The target is the acylphosphatase of Candidatus Woesearchaeota.

Target sequence: MKQVRLKIYGDVQGVGFRFFVKQQARLLGLKGFVRNERDFVEVVAQGPDFKADDFVRKCKRGPIMSTVKKVEVAEEPLSELGDFEIMI

Starting nanobody, numbered sequentially along the chain: DVQLVESGGGVVQPGGSLRLSCVASGYSISGLAMGWYRQAPGKEREKVAHIFIDGDTSYADSAKGRFTISRDESKNTVYLQMNSLRPEDTAAYYCRAYDYITEESYWGQGTLVTVSS

Here is the predicted structure of the unmutated complex.
Amino acid sequence: MKQVRLKIYGDVQGVGFRFFVKQQARLLGLKGFVRNERDFVEVVAQGPDFKADDFVRKCKRGPIMSTVKKVEVAEEPLSELGDFEIMI
Amino acid sequence: DVQLVESGGGVVQPGGSLRLSCVASGYSISGLAMGWYRQAPGKEREKVAHIFIDGDTSYADSAKGRFTISRDESKNTVYLQMNSLRPEDTAAYYCRAYDYITEESYWGQGTLVTVSS
Repeated sequence: MKQVRLKIYGDVQGVGFRFFVKQQARLLGLKGFVRNERDFVEVVAQGPDFKADDFVRKCKRGPIMSTVKKVEVAEEPLSELGDFEIMI
Repeated sequence: DVQLVESGGGVVQPGGSLRLSCVASGYSISGLAMGWYRQAPGKEREKVAHIFIDGDTSYADSAKGRFTISRDESKNTVYLQMNSLRPEDTAAYYCRAYDYITEESYWGQGTLVTVSS
């Protein structure tokens, strides 16, 4: 089990990016959330290490209509997270 | 049951190369994610590399640019090519198979790599 925090930069807002992230996370059974920040999309995901790594590479690709320019990835301590949701 | 047997470990000088092999039996690796892990004395086991079902890869920062994970499904084998070896790469190296559906892992017994002058 691990927990990762992503900061995703690029043309990633207003293009269904958060919905894409939620779908991928739920298909993999990951807990956590995604939200828009001023300059990036922020994601926290928790689950088995193989699935978390797979999720990170999917986020680096993004949906077809997006352009991902940079992804900052950090591992952080496990916390109590619910089912994966979009946060406002 | 998936059984994994690693080989190819040994003693090499700094800057040297080794190729590790992991032969799987009892199951095809084509449906599994595979990985290499290592454990140095007194340390926790750590990821070195993952290879996903679609063939894409992921590496620990310590391995990027020096190590390459690959697979040969016709031989049911996963490889780790290790170049530019350093003393801090000294560890037991373990092959791992991971089933996304059951979330279960299968581990090999390990192969020793020692990097010393």

All structures and binding effects described here come from computed models of the complex, not from measurement.

## Round 1: M34V and S58Y

The mutations M34V in CDR1 and S58Y in CDR2 give a poorer predicted binder than the starting design, which remains the baseline. The original residues only graze the target, Met34 at its Phe50 and Ser58 at its Asp53. The variant has no reliable pose, and such marginal contacts do not explain the loss.

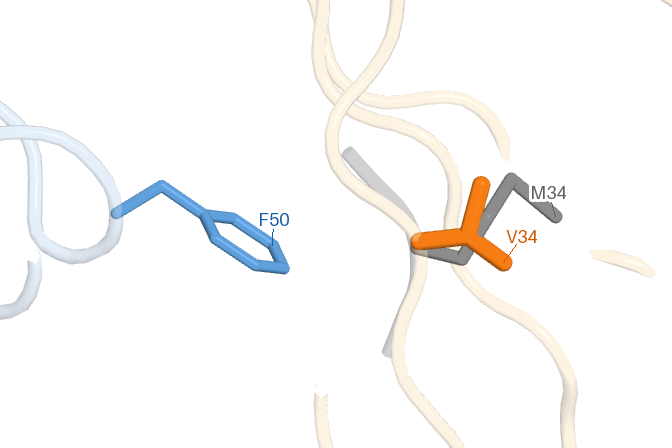
M34V is shown near target Phe50, with the old side chain gray, the new one orange and the target blue. In every panel, a dashed line is a polar contact in that particular model; a bond that most other predictions lack is treated as absent in the text.

## Round 2: R96K and E103Y

Computed binding goes down sharply with R96K and E103Y, both in CDR3. In the baseline, binder Arg96 forms a salt bridge with target Asp49 and lies against target Phe50, while binder Glu103 pairs with target Lys51. Lysine keeps the positive charge but lacks arginine's flat guanidinium group, and tyrosine gives up the negative charge. Either could explain why the variant cannot be placed with confidence.

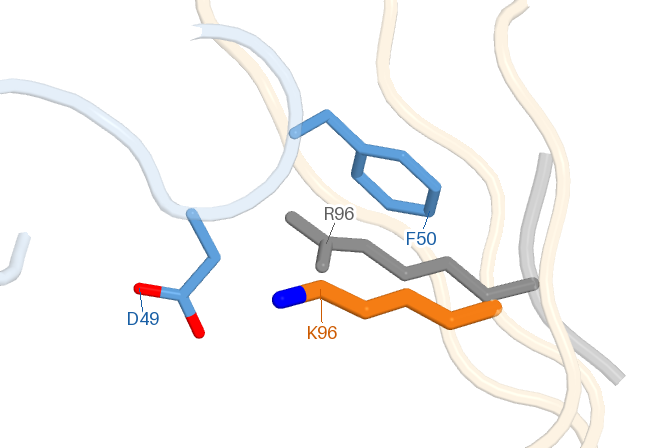
R96K is shown with target Asp49 and Phe50.

## Round 3: G35L and Y98W

Together, G35L in CDR1 and Y98W in CDR3 are predicted to weaken binding greatly. Binder Tyr98 rests on target Phe50, which binder Gly35 only brushes. Both replacements add bulk around the same ring, so crowding is plausible, although no dependable pose is available to show it.

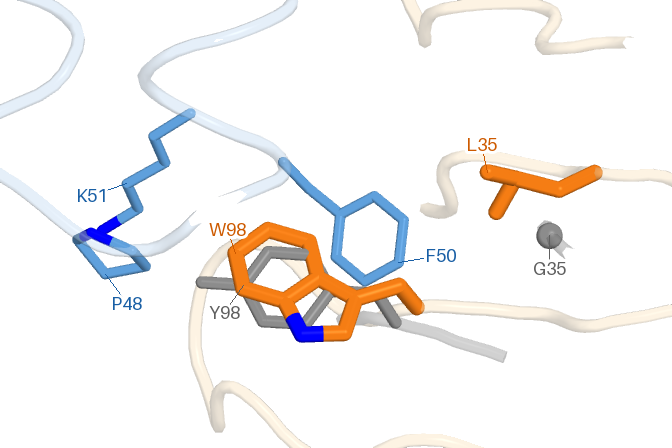
Y98W and G35L are shown with target Pro48, Phe50 and Lys51.

## Round 4: G35S and R96N

The pair G35S and R96N is computed to be highly unfavorable, and the model finds no convincing pose. Serine is a modest addition near target Phe50. Asparagine, however, is neutral and much shorter than arginine, so it cannot reproduce the salt bridge to target Asp49. That seems the likelier cause, though the two mutations are not separated.

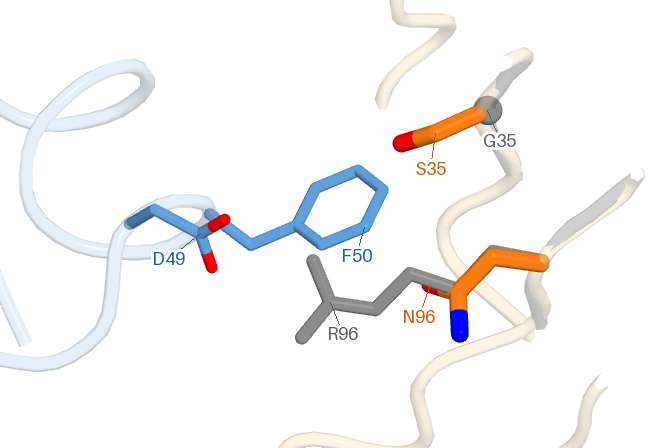
R96N and G35S are shown with target Asp49 and Phe50, the variant laid onto the baseline's pose.

## Round 5: F52L and Y100W

Combining F52L in CDR2 with Y100W in CDR3 makes a far poorer predicted binder. Binder Phe52 covers the target's Asp53, Asp54 and Arg57 along a helix. Binder Tyr100 sits against target Leu28, Lys51 and Asp54, with a hydrogen bond to that aspartate and another, involving backbone, to Lys51. Leucine removes an aromatic face, while tryptophan enlarges the ring and drops the hydroxyl. The resulting pose is uncertain.

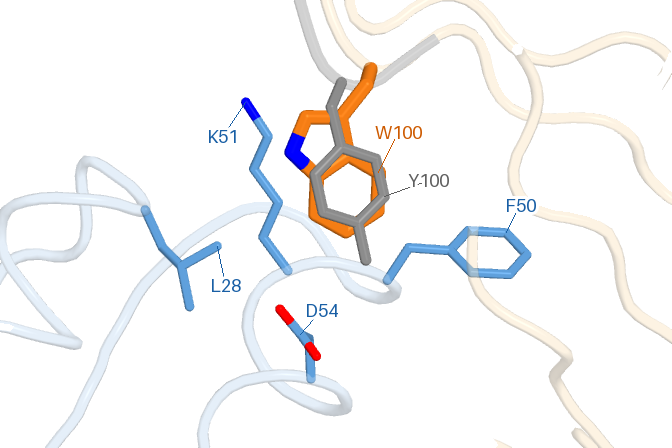
Y100W is shown with target Leu28, Phe50, Lys51 and Asp54.

## Round 6: F52L and R96K

When F52L is paired with R96K, computed binding again falls steeply. Both mutations preserve general character, hydrophobic or cationic, but replace a flat group that lies on the target, near its Arg57 and Phe50 respectively. The lack of a credible pose suggests that shape matters at one or both positions.

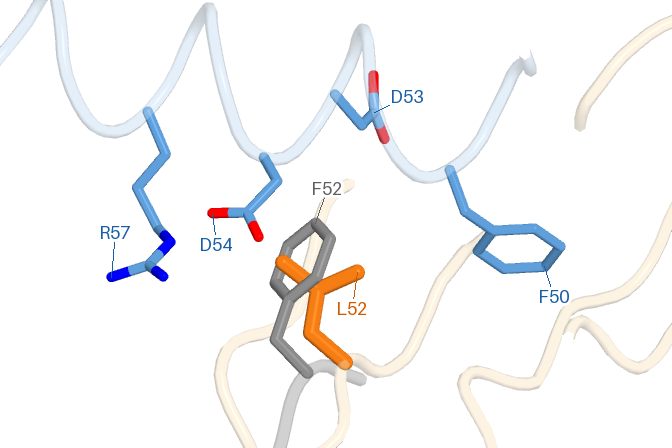
F52L is shown with target Phe50, Asp53, Asp54 and Arg57.

## Round 7: L32F and S58T

The mutations L32F in CDR1 and S58T in CDR2 are predicted to strengthen binding, and both enter the baseline. Where binder Ser58 hardly reached target Asp53, Thr58 packs against it and forms a hydrogen bond. Threonine's extra methyl group may add surface and help orient the hydroxyl. Binder position 32 has no consistent target contact before or after, so the visible gain is at position 58, although an indirect effect of Phe32 remains possible.

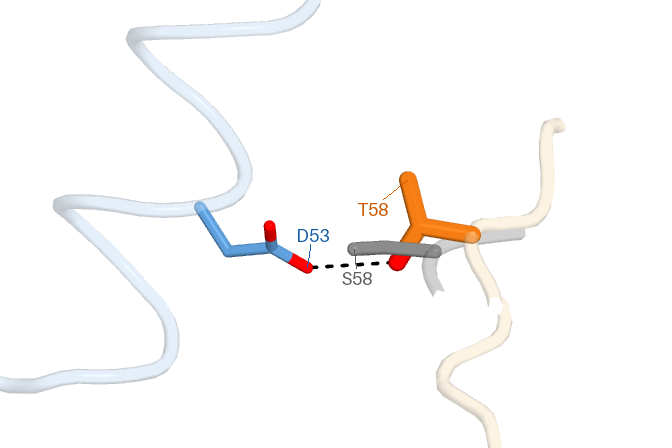
S58T is shown with target Asp53.

## Round 8: R96M and Y100K

Introducing R96M and Y100K is predicted to be very harmful, with no trustworthy pose. Methionine could still lie on target Phe50 but cannot form a salt bridge with target Asp49. Lysine might pair with target Asp54, yet it replaces a ring with a flexible chain and brings a positive charge close to target Lys51.

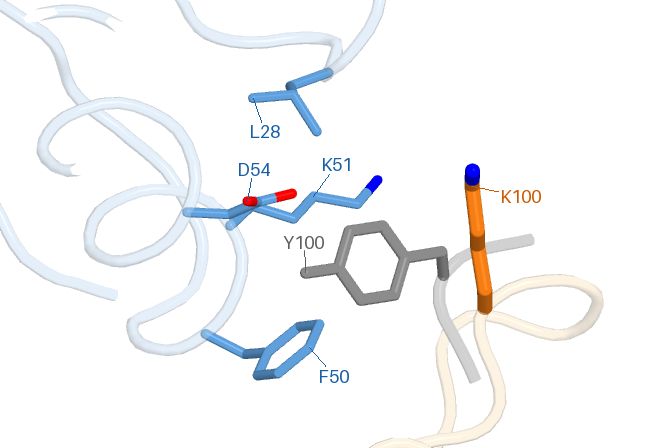
Y100K is shown with target Leu28, Phe50, Lys51 and Asp54.

## Round 9: F52V and Y100R

A much poorer predicted binder results from F52V and Y100R. Valine is probably too short to span the surface under binder Phe52, which in this baseline also includes target Phe50. Arginine at position 100 is planar at its tip, but its charge may sit badly beside target Leu28 and Lys51. No firm pose emerges to distinguish these explanations.

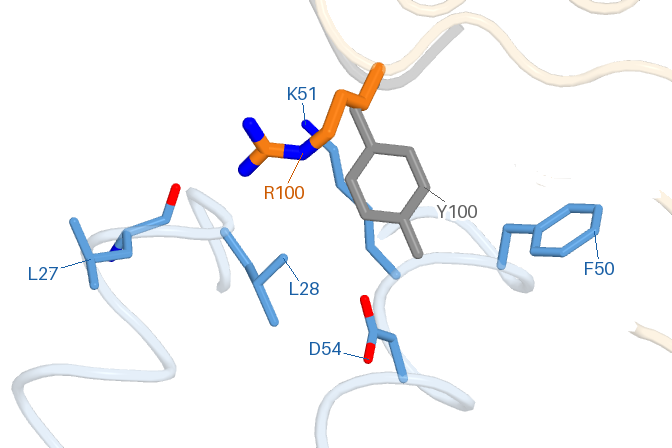
Y100R is shown with target Leu27, Leu28, Phe50, Lys51 and Asp54, the variant laid onto the baseline's pose.

## Round 10: T58P and Y100F

With T58P and Y100F, computed binding drops substantially. Each mutation removes a hydroxyl from a residue that hydrogen-bonds to a target aspartate, Thr58 to Asp53 and Tyr100 to Asp54. Proline also restricts the backbone and may distort the end of CDR2, so the unresolved pose cannot be attributed to the missing hydroxyls alone.

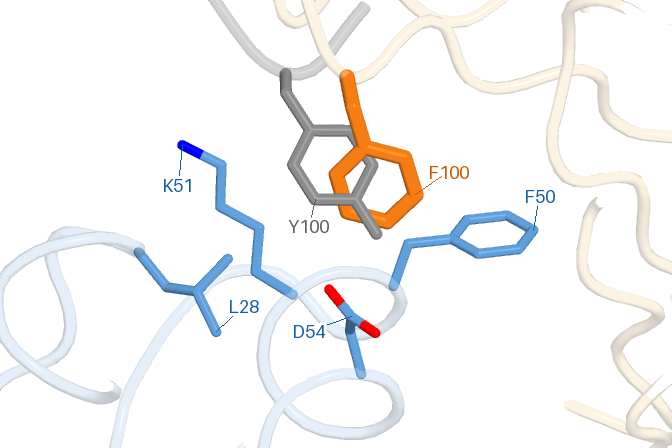
Y100F is shown with target Leu28, Phe50, Lys51 and Asp54.

## Round 11: F52Y and E103D

The combination of F52Y and E103D is computed to be favorable and becomes the baseline. Binder Tyr52 keeps an aromatic ring against the target's Phe50, Asp54 and Arg57 but no longer touches its Asp53. The shorter binder Asp103 retains the salt bridge to target Lys51, while its packing moves from that lysine to Pro48 in a target loop.

Elsewhere, binder His50 and Thr58 lose their hydrogen bonds to target Asp53, and Thr58 stops packing against it. Those bonds therefore appear dispensable. Both mutations preserve the side chain's chemistry and may refine the fit, but the contacts do not show which provides the gain.

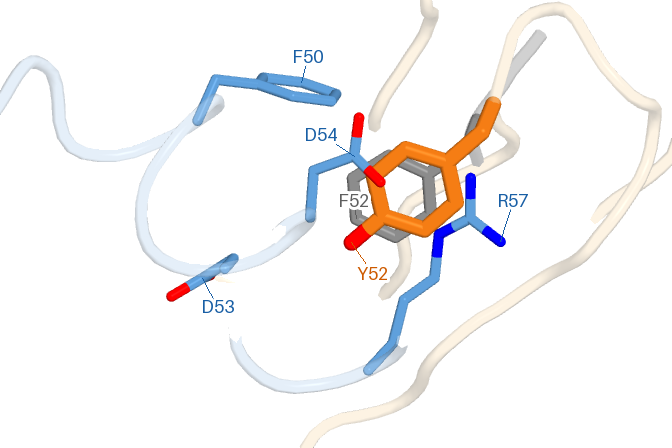
F52Y is shown with target Phe50, Asp53, Asp54 and Arg57.

## Round 12: Y98W and Y100F

Changing two CDR3 tyrosines through Y98W and Y100F is predicted to weaken binding severely. Binder Tyr98 now lies against target Phe50 and Lys51, where tryptophan may be too large. Phenylalanine at position 100 lacks the hydroxyl that probably supplies the hydrogen bond to target Asp54. The variant has no well-defined pose, so aromatic character alone appears insufficient at one or both sites.

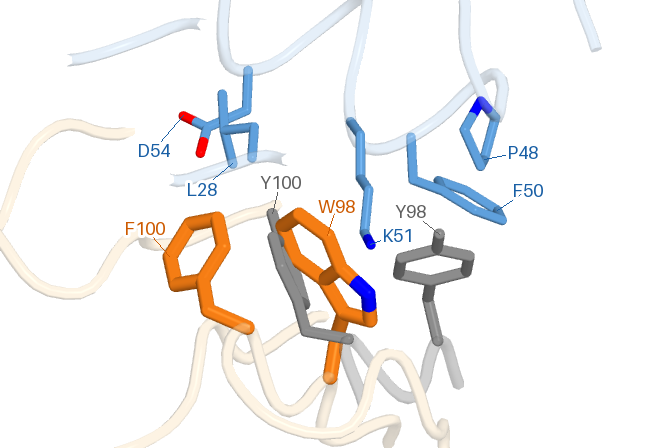
Y100F and Y98W are shown with target Leu28, Pro48, Phe50, Lys51 and Asp54.

## Round 13: I53L and E104A

Computed binding goes up with I53L in CDR2 and E104A in CDR3, and both are carried forward. Neither binder position makes a stable contact with the target before or after mutation, so the contacts offer no direct explanation. Leucine might alter the conformation of CDR2, and alanine removes a negative charge from a loop that approaches an aspartate-rich surface, but both ideas are conjecture.

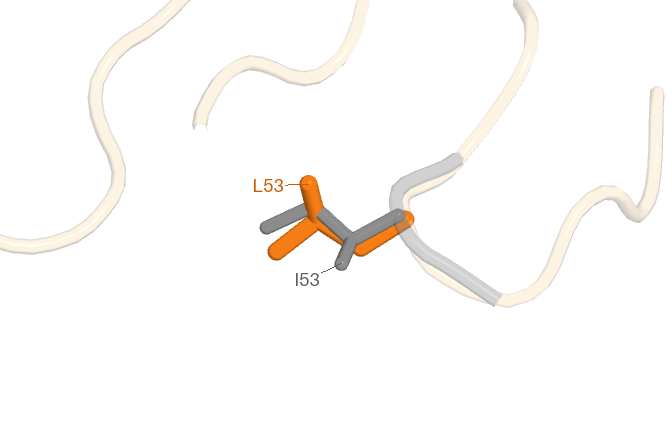
I53L is shown with no target residue close enough to be drawn.

## Round 14: Y100T and D103Q

The mutations Y100T and D103Q are computed to be strongly unfavorable and leave the pose in doubt. Threonine has a hydroxyl but lacks the reach of binder Tyr100, which here spans target Leu28, Phe50, Lys51 and Asp54. Glutamine cannot replace the charge of binder Asp103. The pair thus changes both the packing and the salt bridge around target Lys51.

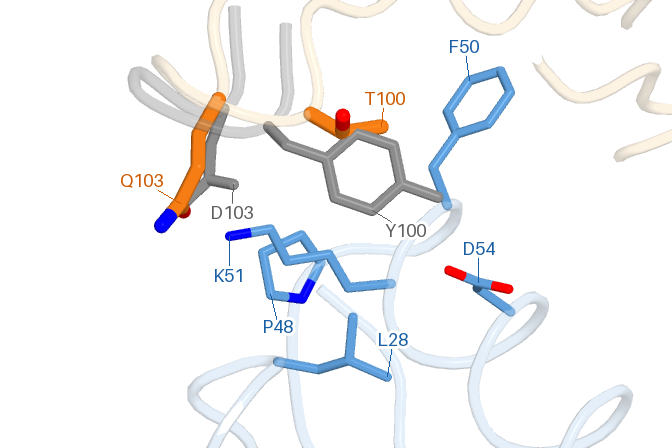
Y100T and D103Q are shown with target Leu28, Pro48, Phe50, Lys51 and Asp54.

## Round 15: Y52M and D54V

In CDR2, Y52M and D54V produce a far poorer predicted binder. Binder Met52 touches the target's Asp53 and Asp54 but loses the tyrosine's contacts with its Phe50 and Arg57. Binder Val54 makes no lasting contact, whereas the aspartate it replaces formed a salt bridge with target Arg57. Both mutations therefore withdraw from the same arginine, a likely reason for the decline.

Binder His50 trades packing on target Asp53 for a hydrogen bond, and binder Tyr98 gains contact with target Pro48. These do not compensate, and binder Tyr100 and Asp103 also lose their packing on target Asp54 and Pro48, respectively.

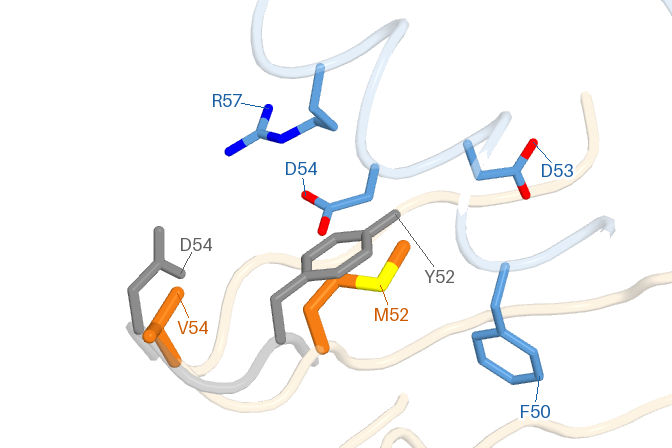
Y52M and D54V are shown with target Phe50, Asp53, Asp54 and Arg57.

## Round 16: A33I and T58E

The pair A33I in CDR1 and T58E in CDR2 is predicted to be highly harmful. Binder Ala33 already meets target Phe50, leaving perhaps little room for a branched side chain. Binder Thr58 now rests on target Arg57, which could attract a glutamate, but nearby target Asp53 could repel it. Without a reliable pose, neither effect can be confirmed.

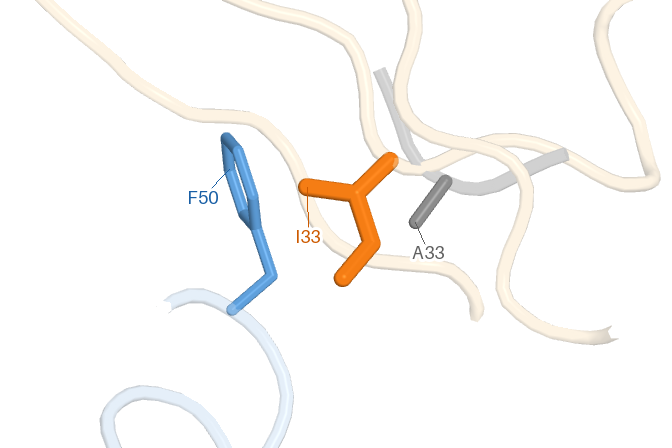
A33I is shown with target Phe50.

## Round 17: Y52F and L53Y

Computed binding goes down when the reversion Y52F is combined with L53Y. Binder Phe52 keeps the tyrosine's contacts and adds target Asp53, while binder position 53 stays clear of the target. Hydrogen bonds form from binder Tyr37 to target Asp49 and from binder His50 to target Asp53. Binder Tyr98 shifts from target Lys51 to Pro48, which binder Asp103 no longer touches. This rearrangement may be costly, and added hydrogen bonds evidently do not guarantee a better prediction.

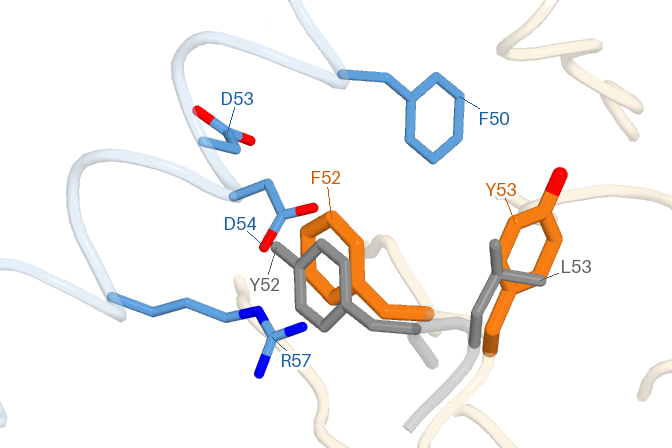
Y52F and L53Y are shown with target Phe50, Asp53, Asp54 and Arg57.

## Round 18: A33M and I51W

The mutations A33M in CDR1 and I51W in CDR2 are predicted to weaken binding, so the baseline stands. Binder Met33 contacts target Phe50 as alanine did, without gaining another partner, and binder position 51 makes no persistent target contact in either form. Added bulk may strain the binder, but the contacts leave the result unexplained.

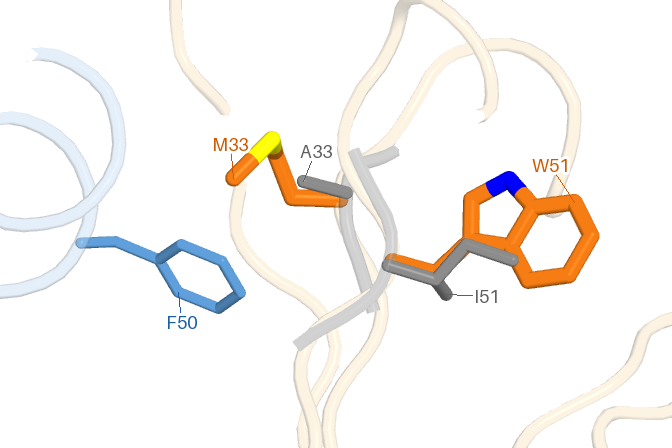
A33M and I51W are shown with target Phe50.

## What the predictions favor

The best design is the baseline from round 13, carrying L32F, F52Y, I53L, S58T, E103D and E104A. It is a far better predicted binder than the starting nanobody, although its interface is modelled with only moderate confidence.

Final sequence: DVQLVESGGGVVQPGGSLRLSCVASGYSISGFAMGWYRQAPGKEREKVAHIYLDGDTTYADSAKGRFTISRDESKNTVYLQMNSLRPEDTAAYYCRAYDYITDASYWGQGTLVTVSS

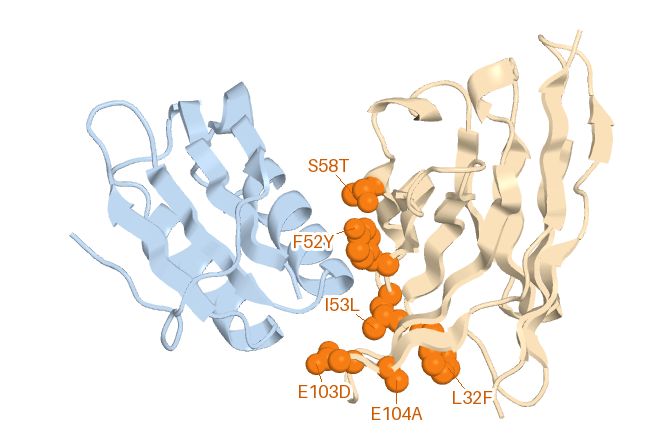
The final complex is shown with the target pale blue, the binder pale orange and the side chains that differ from the start as orange spheres.

The predictions favor a binder that surrounds the target's Phe50 and matches the charges on the helical surface around it. Binder Ala33, His50, Tyr52, Arg96, Tyr98 and Tyr100 enclose that ring. Binder Arg96 and framework Lys47 pair with target Asp49 and Asp53, respectively. Acidic binder residues meet the target's basic ones: Asp103 pairs with Lys51, Asp54 with Arg57, and Asp56 with Arg57 and Arg61.

Because mutations come in pairs, individual preferences remain inferences. Every variant that replaces binder Arg96 or Tyr100 is a much poorer predicted binder, making these the clearest residues to keep. The models also favor an aromatic ring at binder position 52, tyrosine at 98, threonine at 58 and a carboxylate at 103. They argue against adding bulk at binder positions 33, 35 and 98, removing the charges that form salt bridges, or judging a design by its hydrogen bonds alone.